Point mutations in a nanobody designed against a Methanobrevibacter HEPN domain protein

The target is a HEPN domain protein from Methanobrevibacter, with this sequence: MGFDWNKFYDVGIFLLDYSDKEEYQRSGIGRLYYACFGESRLYYEKAFLSVLPSKDSHSILIATLENSIYEEEQELGEYLHKLRNSRNRADYGVKLKRYDVNNSRNNAKLILKLLDEFYRNPVRPI

The starting nanobody, numbered sequentially like the target, is: EVQLVESGGGVVQPGGSLRLSCVASRIDVSSVSMAWYRQTPGNQRDWLATIYKNGRTLYADSVKGRFTVSRDNAKNTVYLQMNSLRPEDTALYYCRDLGYGYWGQGTLVTVSS

All structures and changes in binding described here are computed predictions, not measurements.

The first mutant carries L58F in the binder's CDR2, where the leucine rests against target I60. Once L58F is made, the binder is predicted to grip the target more tightly than the starting design does. The phenylalanine keeps the I60 contact and adds target D56 and S59, while binder D61 no longer lies near the like charge of D56. The broader ring probably covers more of this surface. This mutant becomes the reference, the best design so far, on which further mutations are made.

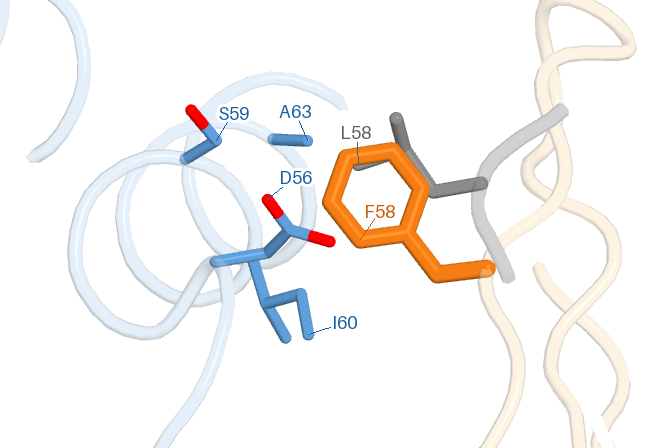
L58F beside target D56, S59, I60 and A63, with the old side chain in gray, the new one in orange and target residues in blue. In every panel, a dashed line is a polar contact in that particular model; the text goes by what most predictions agree on, which may be fewer bonds.

S33H replaces a CDR1 serine that only grazes target N67. Versus the reference, this mutant is predicted to be a much weaker binder. No reliable bound arrangement emerges, so its contacts cannot be read. An imidazole ring may need more room than the serine leaves. S33 is retained.

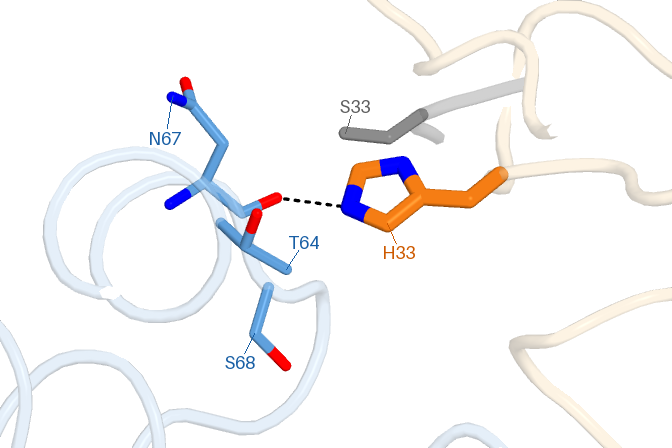
S33H with target T64, N67 and S68.

L98V alters a CDR3 leucine whose backbone hydrogen-bonds to target R124. The mutation is predicted to render the binder far less potent at binding the target, and it is dropped. The model cannot place this mutant with confidence. Valine is shorter and branches next to the backbone, which could disturb the loop shape that presents this bond.

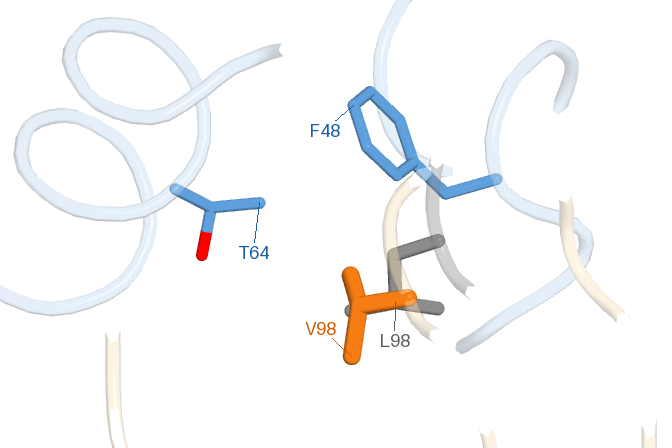
L98V with target F48 and T64.

In CDR2, K53R exchanges a lysine that lies against target N67 and hydrogen-bonds to the backbone of target S68. With K53R, the binder is expected to bind the target more avidly. Arginine keeps both interactions and also reaches target I69, plausibly because its longer, flat-ended side chain spans more of this loop. Elsewhere, binder Y37 gains a hydrogen bond to target S50, and binder N54 loses a packing contact with N67. The reference is now K53R/L58F.

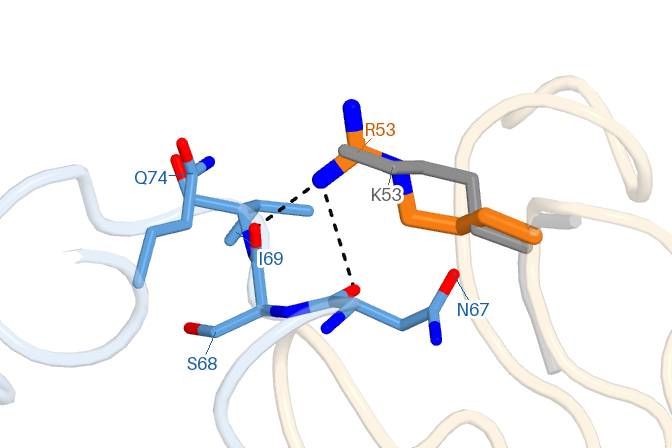
K53R with target N67, S68, I69 and Q74.

N54K changes the neighboring CDR2 residue, which hydrogen-bonds through its backbone to target N67. Once N54K is made, the binder is predicted to hold the target far more loosely than the reference does. No dependable complex is obtained. A long, positive side chain may be ill suited to this turn, where binder R53 and R56 already supply positive charge. N54 stays.

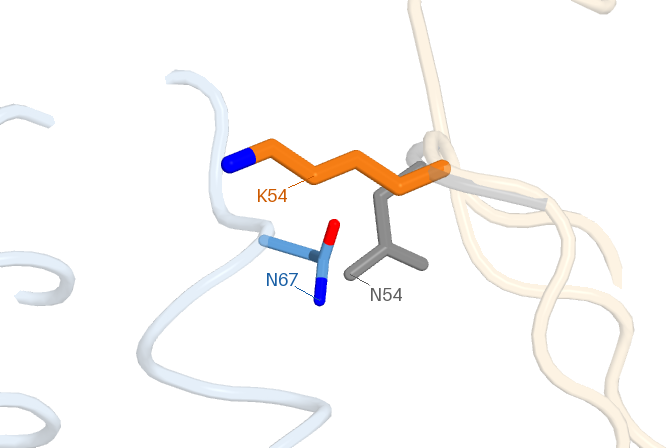
N54K with target N67.

S33H is then tested on the updated reference, where the CDR1 serine still makes only marginal contact with target N67. The mutant is predicted to be much the weaker binder of the two and is discarded. It again lacks a credible binding mode, so arginine at binder position 53 does not appear to make histidine any easier to accommodate.

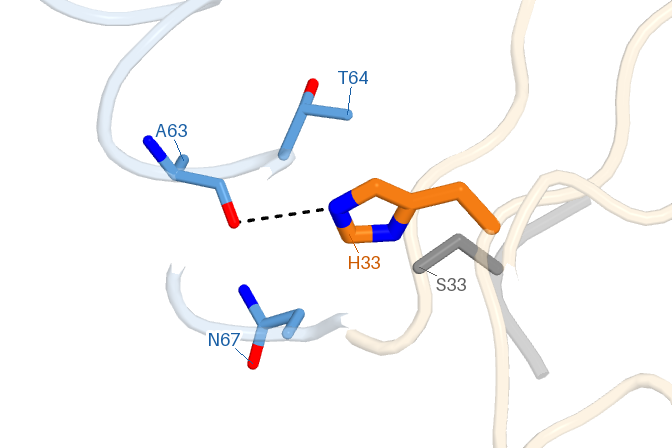
S33H with target A63, T64 and N67.

L98E puts an acid in place of the CDR3 leucine whose backbone bonds to target R124. In the prediction, L98E renders the binder less potent at binding the target. The glutamate only brushes target F48 and R124, and the backbone bond is gone. It forms no salt bridge with the arginine, and one gained between binder K64 and target D56 does not compensate. A charged group is probably a poor neighbor for the F48 ring, and leucine is kept.

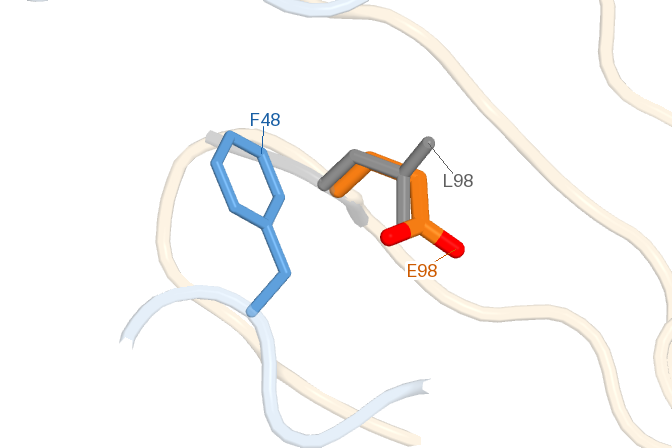
L98E with target F48.

Y52R replaces a CDR2 tyrosine that sits against A63, T64 and N67 on a target helix and hydrogen-bonds to T64. With Y52R, the binder is expected to bind far less avidly, so the reference stands. The complex cannot be modelled reliably. A likely difficulty is burying a charge against these uncharged helix residues.

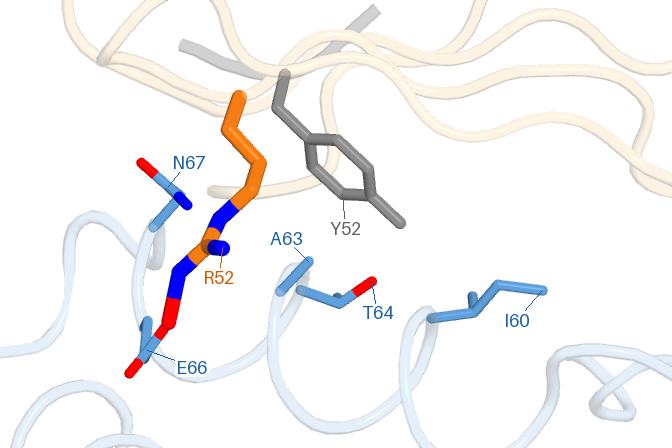
Y52R with target I60, A63, T64, E66 and N67.

Y52F removes only the hydroxyl from the same tyrosine, leaving the ring that contacts target A63, T64 and N67. Once Y52F is made, the computed grip on the target is far looser than that of the reference. No trustworthy bound structure results. Phenylalanine cannot make the hydrogen bond to T64, which suggests that a ring this large is tolerated here only with a polar anchor. The mutation is not adopted.

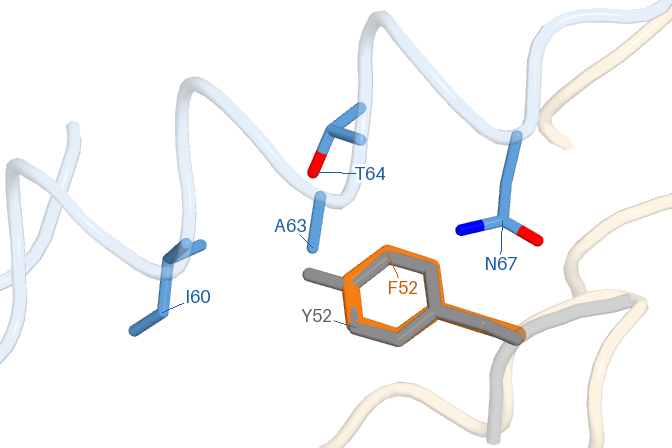
Y52F with target I60, A63, T64 and N67.

In CDR3, R96I replaces an arginine that hydrogen-bonds to the backbone of target F48. Versus the reference, the R96I mutant is predicted to be a far weaker binder. Isoleucine makes no lasting contact with the target, presumably because it lacks arginine's reach and hydrogen-bond donors. Binder L98 now leans on F48, but binder K64 comes near the like charge of target K55. R96 is retained.

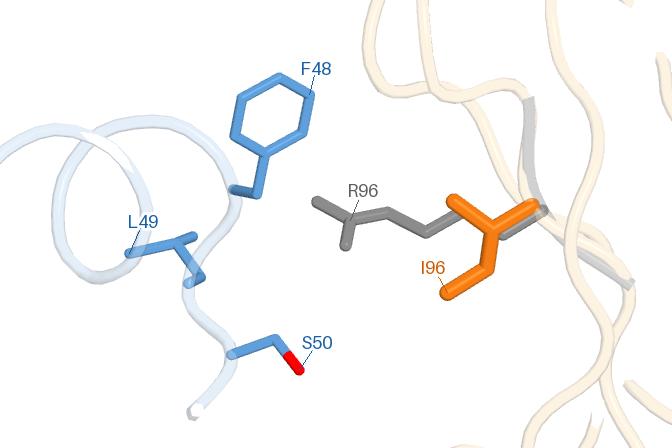
R96I with target F48, L49 and S50.

S31M lengthens a CDR1 serine that scarcely meets target I69. The mutation is predicted to render the binder less potent at binding the target and is set aside. Methionine touches I69 just as lightly, so the added hydrophobic surface finds no real partner. The contacts do not explain the loss.

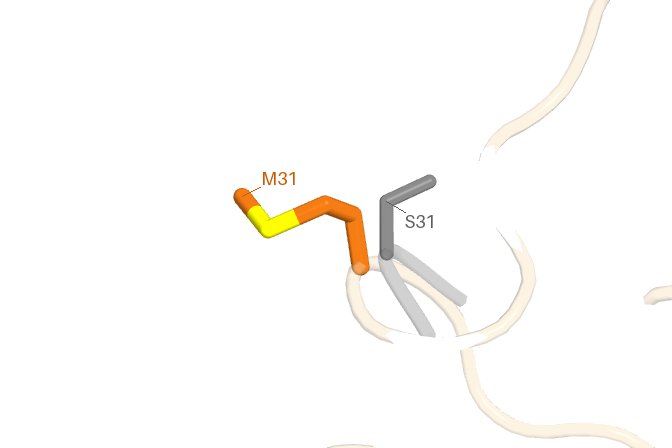
S31M, with no target residue close enough to be drawn.

N54D converts the CDR2 asparagine, whose backbone bonds to target N67, into an acid of similar size. With N54D, the binder is expected to bind the target more avidly. Aspartate keeps the backbone bond, adds a second hydrogen bond to N67 and packs against it. Salt bridges also appear between binder R56 and target E66 and between binder K64 and target D56. A short carboxylate is a good acceptor for the N67 amide, which may account for the gain. The reference becomes K53R/N54D/L58F.

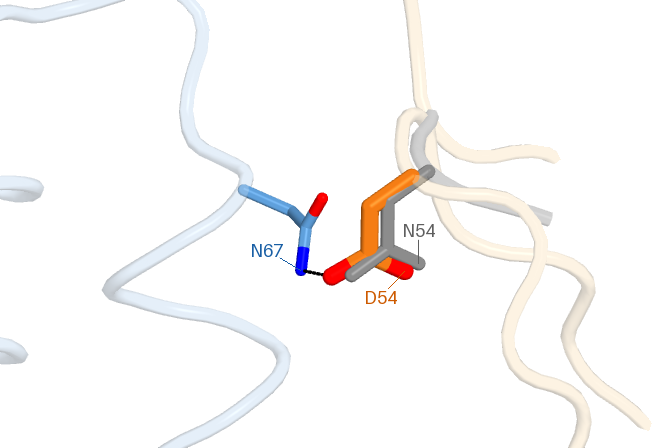
N54D with target N67.

Y52L replaces the CDR2 tyrosine, which in this reference contacts target A63, T64 and N67 and hydrogen-bonds to both T64 and the backbone of target I60. Once Y52L is made, the binder is predicted to grip the target more tightly than the reference does. Leucine gives up both bonds but keeps all three packing contacts, and the framework contacts shift. Binder Y37 trades its bond to target S50 for one to the F48 backbone and rests on target L49. Binder W47 moves from target I60 to S50, and the salt bridge from binder R56 to target E66 is lost. The hydroxyl is thus dispensable, perhaps because a smaller aliphatic side chain fits the helix without an anchor. Y52L joins the reference.

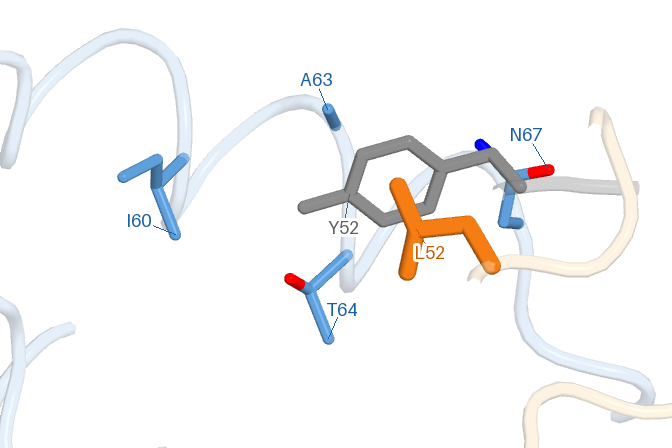
Y52L with target I60, A63, T64 and N67.

D54S shortens the CDR2 aspartate that packs against target N67 and forms two hydrogen bonds with it. Versus the reference, this mutant is predicted to be the weaker binder. Serine preserves only the backbone bond, and binder R53 also stops packing on N67, although binder R56 gains a hydrogen bond to target S59. Serine is probably too short to engage N67 as the carboxylate does. D54 is kept.

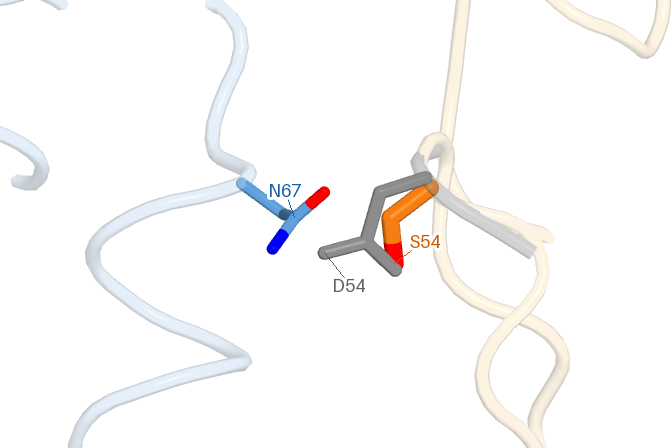
D54S with target N67.

L52F introduces a ring where the CDR2 leucine meets target A63, T64 and N67. The mutation is predicted to render the binder much less potent at binding the target. Phenylalanine touches the same three residues, but other contacts rearrange. Binder Y37 leaves target L49, and binder D61 and G99 lose hydrogen bonds involving target S54 and Y70, respectively. Binder F58 gains target D56 and S59, and binder R96 bonds to the target F48 backbone. As with Y52F, an unanchored ring seems to fit poorly, here perhaps by changing how the binder sits. Leucine remains.

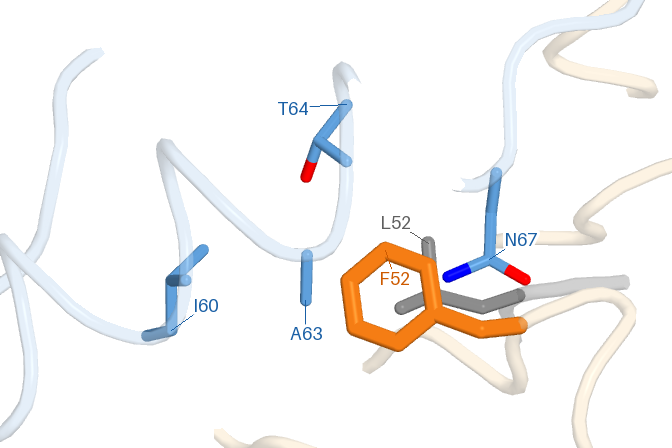
L52F with target I60, A63, T64 and N67.

R53Q replaces the CDR2 arginine, which now hydrogen-bonds to the backbone of target N67 and S68 and lies along N67 and I69. With R53Q, the binder is expected to bind far less avidly, and the mutation is not kept. Glutamine makes only a glancing contact with N67. Lysine and arginine both reach the S68 backbone, so this site appears to need a long, positively charged donor.

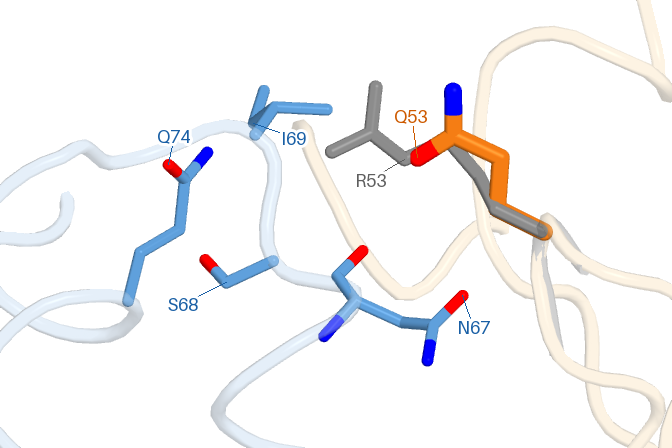
R53Q with target N67, S68, I69 and Q74.

L98F enlarges the CDR3 leucine, which here rests on target F48 and keeps its backbone bond to target R124. Once L98F is made, the binder is predicted to grip the target about as tightly as the reference does. Phenylalanine preserves both interactions and adds target T64, while binder Y37 bonds to the target L49 backbone and binder F58 reaches target A63. The site seems to accept either large hydrophobic residue, and the contacts do not show why the additions bring no gain. The reference keeps leucine.

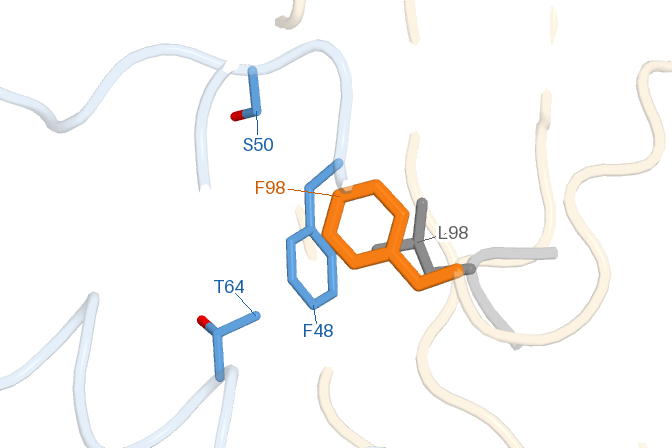
L98F with target F48, S50 and T64.

L52S places a small polar residue where the CDR2 leucine contacts target A63, T64 and N67. Versus the reference, the L52S mutant is predicted to be a far weaker binder. The model finds no convincing way to dock it. Serine probably leaves too little nonpolar surface against the helix, and the mutation is discarded.

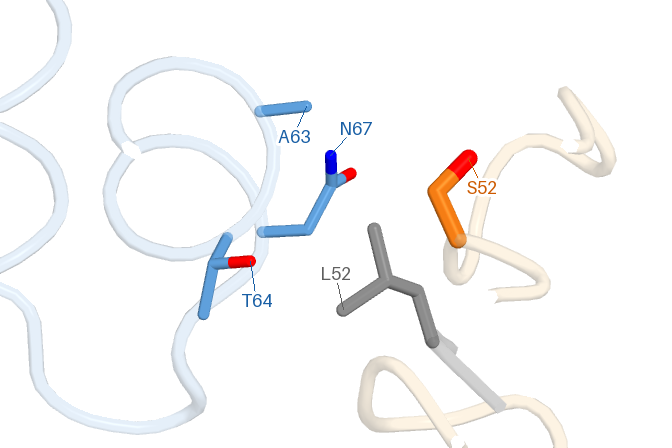
L52S with target A63, T64 and N67.

The best design overall is Y52L/K53R/N54D/L58F, with all four mutations in CDR2. It is predicted to bind far more strongly than the starting design, and its interface is modelled with confidence. Its sequence is: EVQLVESGGGVVQPGGSLRLSCVASRIDVSSVSMAWYRQTPGNQRDWLATILRDGRTFYADSVKGRFTVSRDNAKNTVYLQMNSLRPEDTALYYCRDLGYGYWGQGTLVTVSS

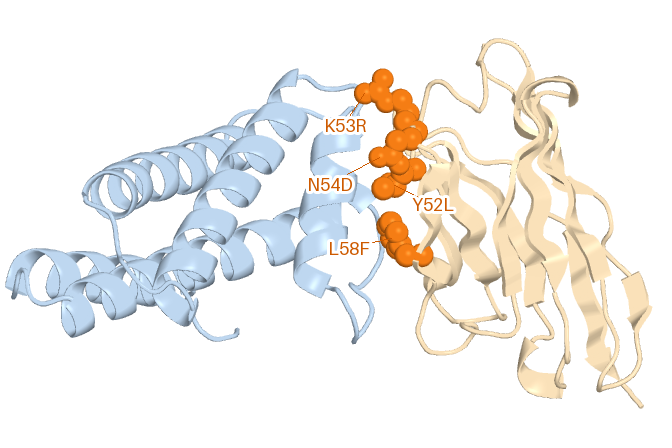
The whole final complex, with the target in pale blue, the binder in pale orange and the side chains that differ from the start as orange spheres.

For this target, the predictions favor a CDR2 fitted to the stretch from target I60 to I69. Binder position 52 does best with leucine against target A63, T64 and N67; tyrosine is workable, whereas phenylalanine, arginine and serine fare very poorly. Position 53 favors a long cationic donor for the backbone around target S68, with arginine ahead of lysine and glutamine far behind. Position 54 favors aspartate to engage target N67, ahead of asparagine or serine, and lysine is best avoided. At position 58, phenylalanine outperforms leucine over target I60.

In CDR3, the predictions favor keeping binder R96 near target F48 and L49 rather than isoleucine. Position 98 takes leucine or phenylalanine, but not valine or glutamate, to cover F48 and preserve the backbone bond to target R124. Binder G99 and Y100 and framework residues Y37, W47, D61 and W103 complete the modelled interface, although none is varied here. In CDR1, the small serines at positions 31 and 33 are favored over methionine and histidine, respectively.